# Designing a minibinder for a Coprococcus Hpt domain-containing protein

The target is an Hpt domain-containing protein from Coprococcus.

Target sequence: MGKKLVRDVLDLDVMGKQDSDISCKEVHIDHEKSLTYCGGSEDFLKEIISMYAADDKRAEIQKAYDEKDWDGYRILIHTVKSTSRTIGAMELGDEAQKLENAVKELDVDMICKMHESVMASYSAVLDWCRATTAQ

Starting binder sequence: SLKEEVEMLEEIIENYLEGDPNSMLIRMFAYEALRKGLKELRRGMKEYAEDNDDEDLTEEKINELEEEIREVLEEIKKQ

Here is the predicted structure of the unmutated complex.
Amino acid sequence: MGKKLVRDVLDLDVMGKQDSDISCKEVHIDHEKSLTYCGGSEDFLKEIISMYAADDKRAEIQKAYDEKDWDGYRILIHTVKSTSRTIGAMELGDEAQKLENAVKELDVDMICKMHESVMASYSAVLDWCRATTAQ
Amino acid sequence: SLKEEVEMLEEIIENYLEGDPNSMLIRMFAYEALRKGLKELRRGMKEYAEDNDDEDLTEEKINELEEEIREVLEEIKKQ
């Protein structure tokens, strides 16, 4: 907990990290970029971050993946890409973009290779949003 | 710049149109960002110097973008 807290203080420009027995995904937030998307409004950005956590699509994404519903999967991954970029989670946005491209090409081998990593990154960003809004 | 604002608005529209229709986040963000962006676009047009030679950024294109924004805003309001 304490080591996590120290790294969280540096998250905006440097990685927070992890101390569970399993390594944790880093969350880097580009605050300037997210603020630009929000028209310079910190209040609107706070609202978007809160809604990002509330609009958790992990169950729907996993269901579409398990059912091989690639049309539904693409729409959900596209949504993760765009909402992640909106809050400044640019690394997840880039990963989701690569995954969406694989889906558009129906490259199932690549989808299967990327799915778990993208879901882990998505989980980390969701956790960040919840921690940021929980106070 | 006006060009960067136009590109951002087009991105927001695309993200809305191709995103999950059941996402409250996508709808809410598109509505608020496009509504504010429409105001900024109109102000940018008034303040824009006629010296801009960008062939892709014409008054006709901007008018078409404004109409598309209004259509999206009306669609979201009905939801």

All structures and outcomes here come from computation, not from measurement.

## Round 1

Problem: What happens when binder Phe29, in helix 2, changes to Tyr?

Solution: The substitution is predicted to boost binding and is kept. The ring still packs against target Tyr37, Phe44, Ile48 and Thr86. A new hydrogen bond to the Tyr37 backbone, presumably from the added hydroxyl, likely explains the gain.

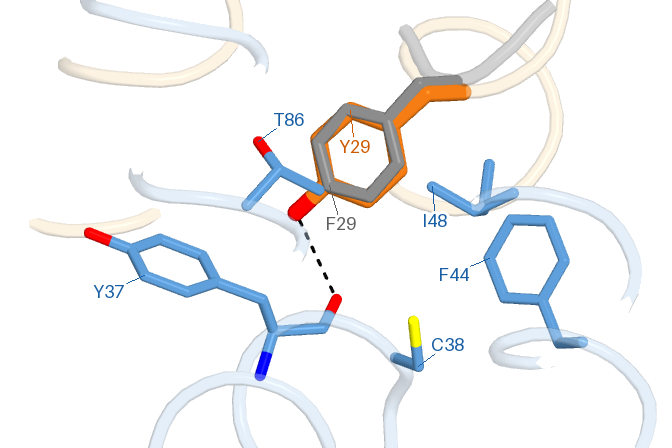
Phe29 to Tyr near target Tyr37, Phe44, Ile48 and Thr86, with the old side chain gray, the new one orange and target residues blue. Each close-up shows one of several predicted models, with close polar atoms joined by dashes; the text goes by what most predictions agree on, which may be fewer bonds.

## Round 2

Problem: How does the binder fare with Asn15 to Asp in helix 1 and Met24 to Lys in helix 2?

Solution: The calculation disfavors the pair, so both are dropped. Asp15 rests against target Ser82 as Asn did, while Lys24 only grazes target Met51, where Met packed. This round cannot separate their effects.

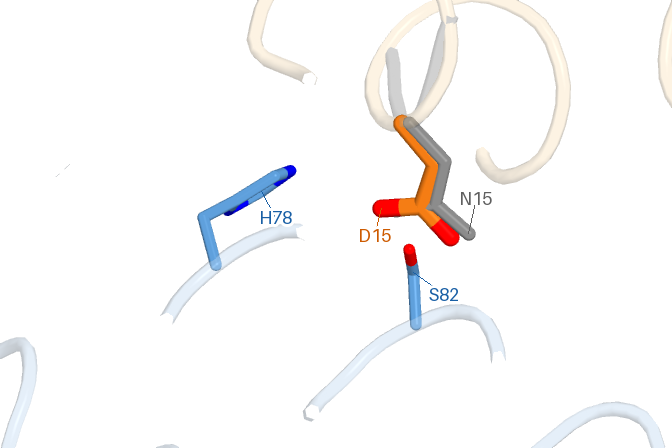
Asn15 to Asp near target His78 and Ser82, with the old binder overlaid on the new pose.

## Round 3

Problem: What does binder Met28 to Tyr do in helix 2?

Solution: It is predicted to be beneficial and joins Tyr29 in the best design so far. Met lay against target Phe44, Glu47, Ile48 and Met51. Tyr keeps the three hydrophobic partners and hydrogen-bonds to Glu47, so a ring with a polar tip seems to suit this mixed surface.

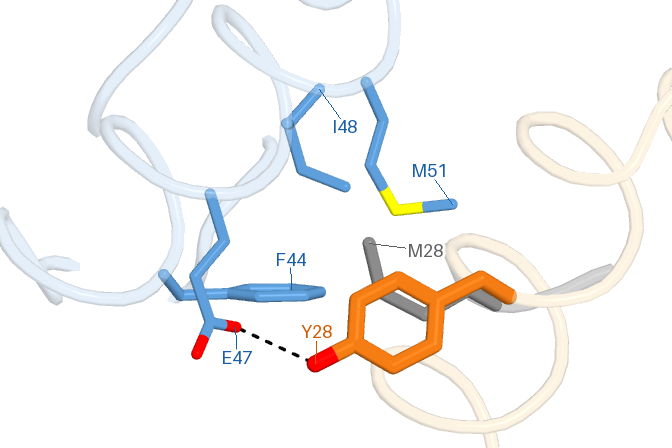
Met28 to Tyr beside target Phe44, Glu47, Ile48 and Met51.

## Round 4

Problem: In the binder loop between helices 1 and 2, what follows from Gly19 to Ala with Asp20 to Ser?

Solution: The pair is predicted to be severely damaging and is discarded. Ala19 packs against target Thr79, which Gly only brushed. Ser20 makes no lasting contact, giving up Asp's salt bridge to target Lys57 and its packing and backbone hydrogen bond with Thr79. Either substitution could contribute.

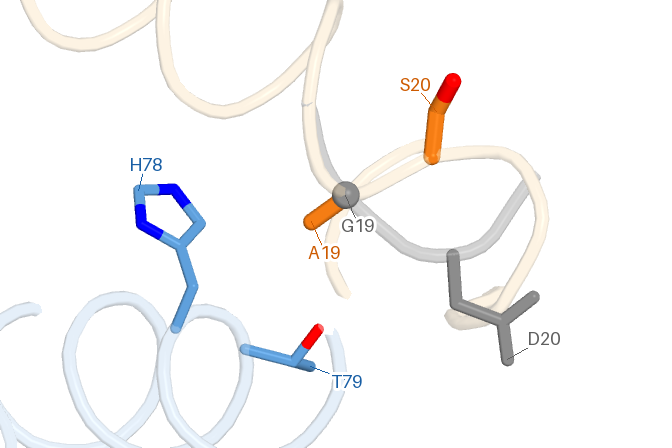
Gly19 to Ala and Asp20 to Ser near target His78 and Thr79, with the old binder overlaid on the new pose.

## Round 5

Problem: What about binder Asp20 to Asn on its own?

Solution: This variant is expected to be a much weaker binder, and Asp stays. The backbone hydrogen bond to target Thr79 survives, but the Thr79 packing and Lys57 salt bridge disappear. Since Asn is similar in size, the charge probably matters, despite the like-charged target Glu60 nearby.

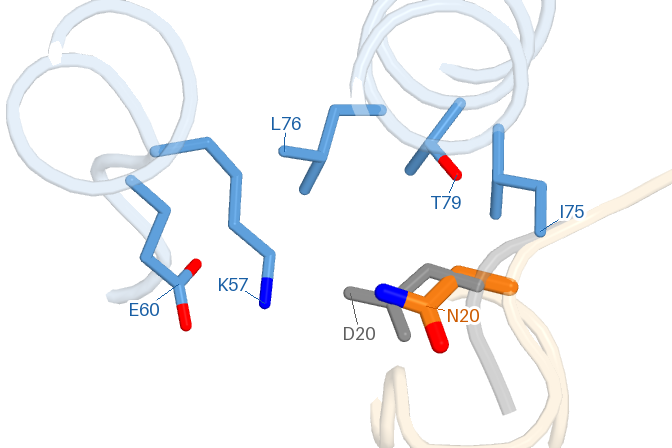
Asp20 to Asn among target Lys57, Glu60, Ile75, Leu76 and Thr79.

## Round 6

Problem: How does binder Asp20 to Glu compare with the best design so far?

Solution: It is predicted to diminish binding, though less than Asn, and is rejected. Glu keeps the salt bridge and backbone hydrogen bond and remains near target Glu60, but packs against Lys57 instead of Thr79. The site appears to want both negative charge and a short side chain.

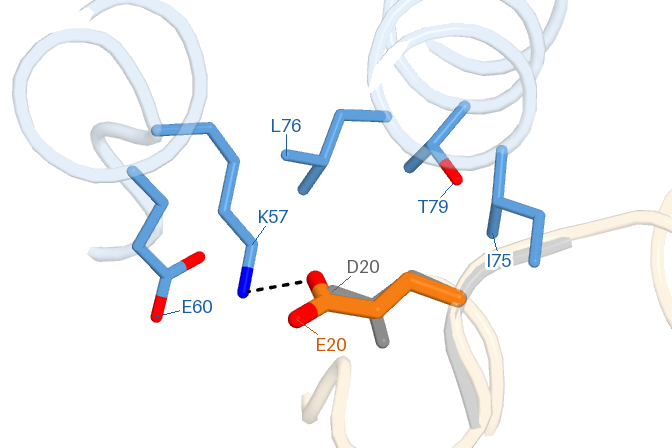
Asp20 to Glu among target Lys57, Glu60, Ile75, Leu76 and Thr79.

## Round 7

Problem: What is the effect of binder Leu25 to Val in helix 2?

Solution: Val is predicted to be deleterious, so Leu remains. Leu sits among target Ile48, Met51, Tyr52, Asp55 and Thr83. The shorter Val misses Ile48 and probably underfills this largely hydrophobic pocket, although binder Tyr28 gains packing against target Glu47.

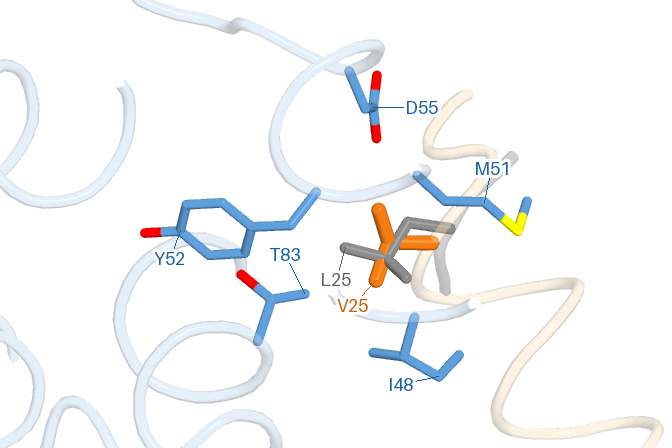
Leu25 to Val among target Ile48, Met51, Tyr52, Asp55 and Thr83.

## Round 8

Problem: Does binder Glu18 to Val, in helix 1, make a difference?

Solution: The substitution is predicted to be neutral and is not adopted. Both side chains lie against target His78, suggesting that this contact needs no charge.

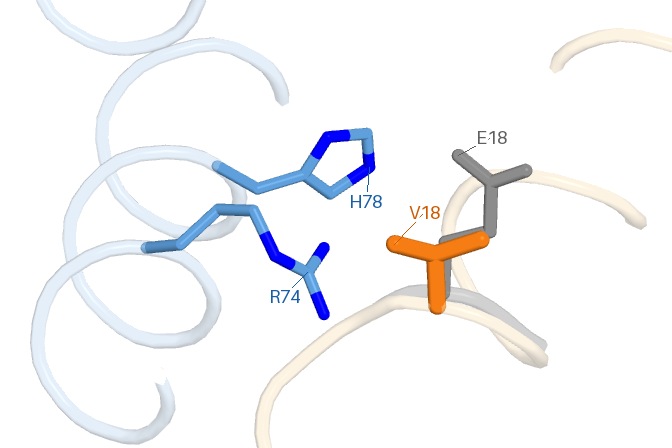
Glu18 to Val near target Arg74 and His78.

## Round 9

Problem: What happens with binder Leu25 to Arg?

Solution: The calculation strongly disfavors it, and Leu is retained. The variant has no reliably modelled binding position, so its contacts are unknown. Burying a long, charged side chain among target Ile48, Met51 and Tyr52 would plausibly be costly, even with Asp55 close by.

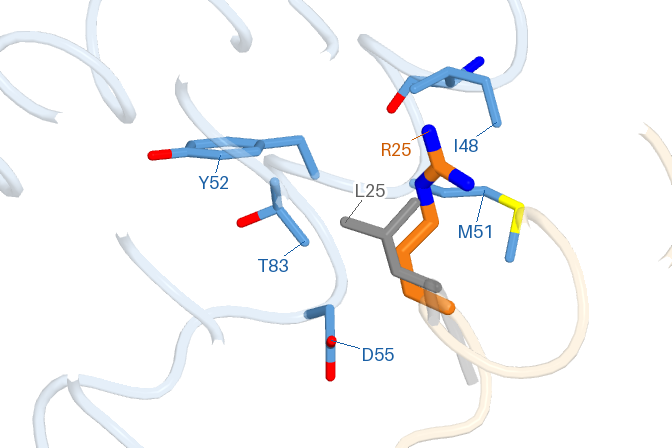
Leu25 to Arg near target Ile48, Met51, Tyr52, Asp55 and Thr83, with the variant overlaid on the earlier design's pose.

## Round 10

Problem: How does binder Met24 to Tyr fare?

Solution: Tyr is predicted to be tolerated, without a gain, so Met stays. In the best design so far, Met24 only skims target Met51 and Asp55. Tyr packs against Met51, but this seemingly peripheral contact adds little.

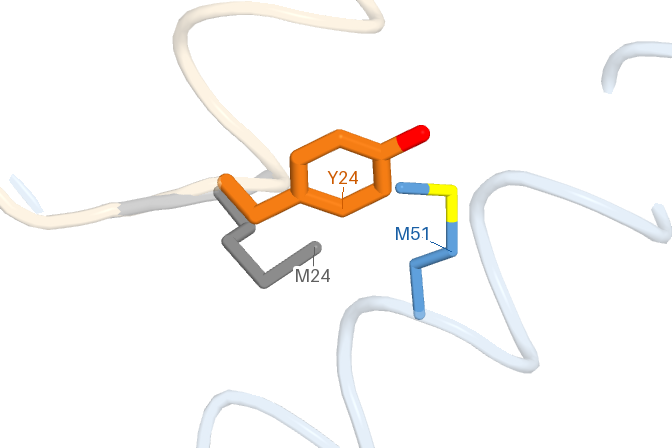
Met24 to Tyr beside target Met51.

## Round 11

Problem: What comes of binder Tyr28 to Ile?

Solution: Ile is predicted to diminish binding and is set aside. It retains only target Met51, losing Phe44, Ile48 and the hydrogen bond to Glu47. Hydrophobicity alone seems insufficient without Tyr's reach and hydroxyl.

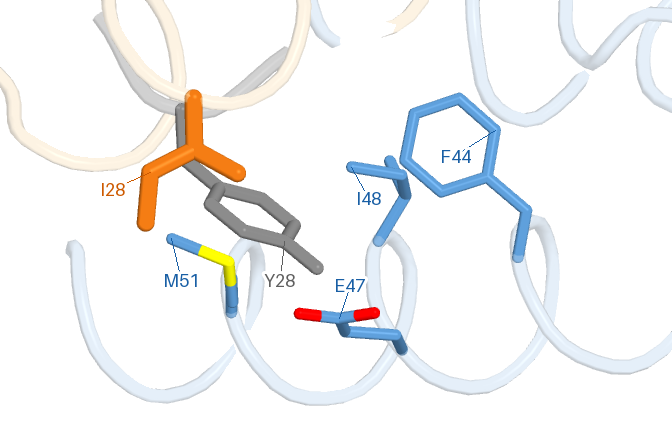
Tyr28 to Ile beside target Phe44, Glu47, Ile48 and Met51.

## Round 12

Problem: What does binder Glu32 to Leu do in helix 2?

Solution: The variant is expected to be a weaker binder, so Glu is kept. Both residues pack against target Phe44, and binder Tyr28 adds packing against target Glu47. These contacts do not explain the decline.

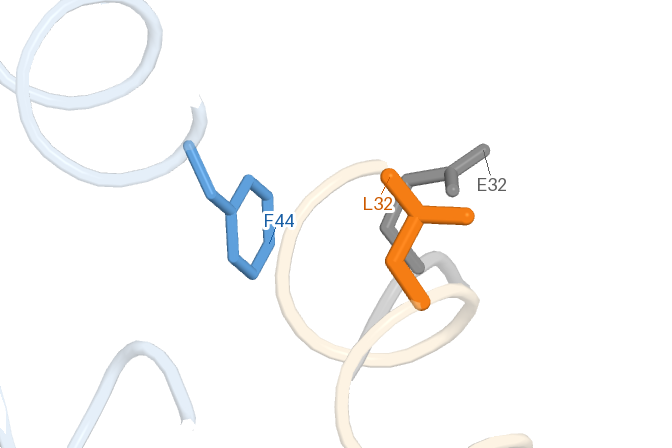
Glu32 to Leu beside target Phe44.

## Round 13

Problem: What results from binder Ile26 to Val with Lys36 to Arg, both in helix 2?

Solution: The pair is predicted to be advantageous, and both carry forward. Val26 only brushes target Thr79 and Thr83, where Ile packed. Lys36 hydrogen-bonded to the target Gly39 backbone, whereas Arg36 lies against target Phe44, as binder Ala33 now does. Fuller coverage of that ring may help, but neither substitution is tested alone.

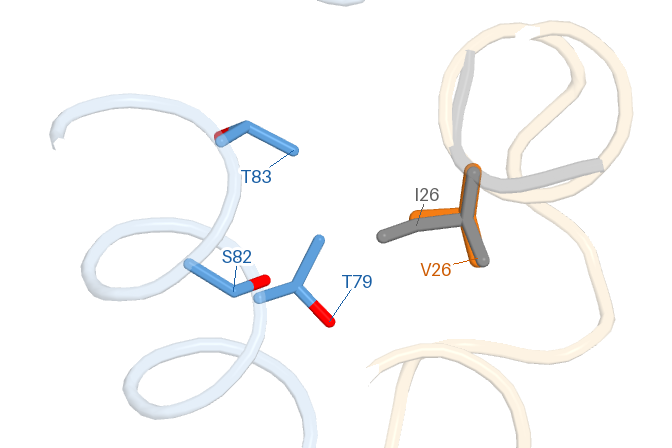
Ile26 to Val near target Thr79, Ser82 and Thr83.

## Round 14

Problem: How does the design respond to binder Leu25 to Phe?

Solution: Phe is predicted to be neutral and is not taken up. It keeps all of Leu's partners, reaches target Thr86 and Ile87, and adds a backbone hydrogen bond with Asp55. The pocket apparently accepts a larger hydrophobic group, but extra contacts do not guarantee a gain.

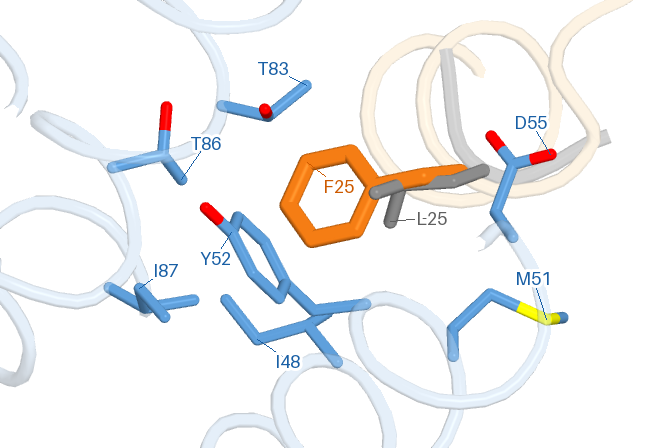
Leu25 to Phe among target Ile48, Met51, Tyr52, Asp55, Thr83, Thr86 and Ile87.

## Round 15

Problem: What does binder Met24 to Lys do by itself?

Solution: It is predicted to be tolerated, leaving the best design so far unchanged. Met grazes target Met51 and Asp55, and Lys only Met51. This points to Asp15 as the likelier liability in round 2, though the surrounding design has since changed.

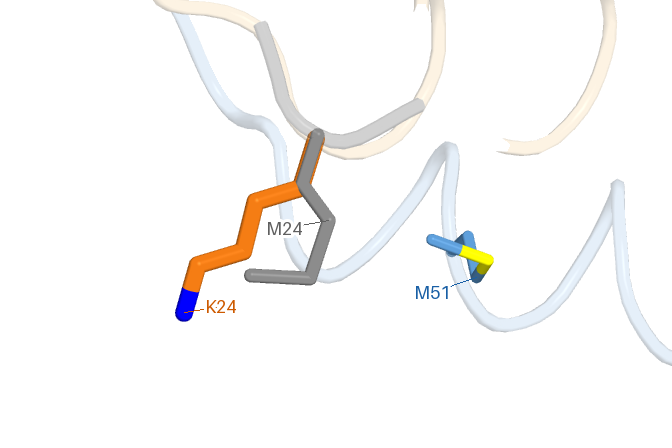
Met24 to Lys beside target Met51.

## Round 16

Problem: What follows from binder Glu11 to Trp in helix 1?

Solution: Trp is predicted to be highly deleterious and is rejected. It still packs against target Tyr37 but loses Glu's hydrogen bond to that residue. That loss, or the ring's bulk, probably outweighs a new hydrogen bond between binder Asn15 and target Ser82.

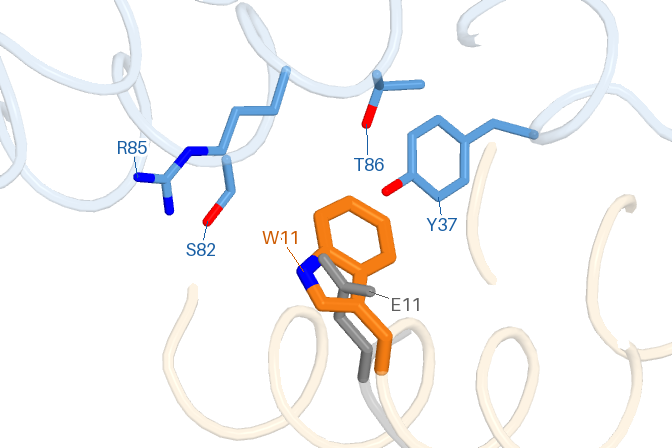
Glu11 to Trp near target Tyr37, Ser82, Arg85 and Thr86.

## Round 17

Problem: What happens when binder Gly19 changes to Met?

Solution: Met is predicted to diminish binding sharply, so Gly stays. Gly lightly touches target Ile75, His78 and Thr79, while Met presses against Thr79 and Ser82. A side chain may crowd the loop or hinder a turn that glycine allows, which could also apply to Ala in round 4.

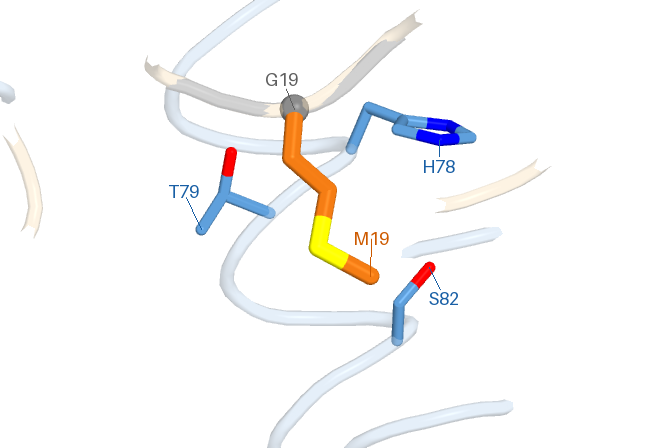
Gly19 to Met near target His78, Thr79 and Ser82.

## The final design

The best design overall comes from round 13 and combines Ile26 to Val, Met28 to Tyr, Phe29 to Tyr and Lys36 to Arg. Its interface is confidently modelled, and it is expected to be a much stronger binder than the starting design.

Final binder sequence: SLKEEVEMLEEIIENYLEGDPNSMLVRYYAYEALRRGLKELRRGMKEYAEDNDDEDLTEEKINELEEEIREVLEEIKKQ

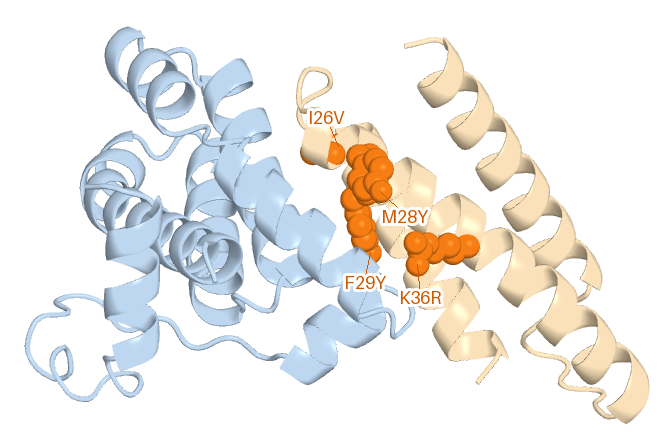
The final complex, with the target pale blue, the binder pale orange and side chains that differ from the start as orange spheres.

## What this target wants from a binder

The predictions favor a hydrophobic center with well-placed polar contacts. In binder helix 2, position 25 suits Leu or Phe, filling the pocket around target Ile48, Met51 and Tyr52. Tyr28 and Tyr29 cover target Phe44 and Ile48 while hydrogen-bonding to Glu47 and the Tyr37 backbone, respectively. Binder Glu32, Ala33 and Arg36 also flank Phe44, with Arg36 supported only alongside Val26.

Elsewhere, the calculation prefers binder Glu11 for its hydrogen bond to target Tyr37, Gly19 in the loop, and the short, acidic Asp20 facing target Lys57. Binder positions 18 and 24 tolerate the alternatives tried.

The predictions argue against Trp at binder position 11, Met at 19, an uncharged or longer residue at 20, Val or Arg at 25, Ile at 28, Leu at 32 and, less certainly, Asp at 15.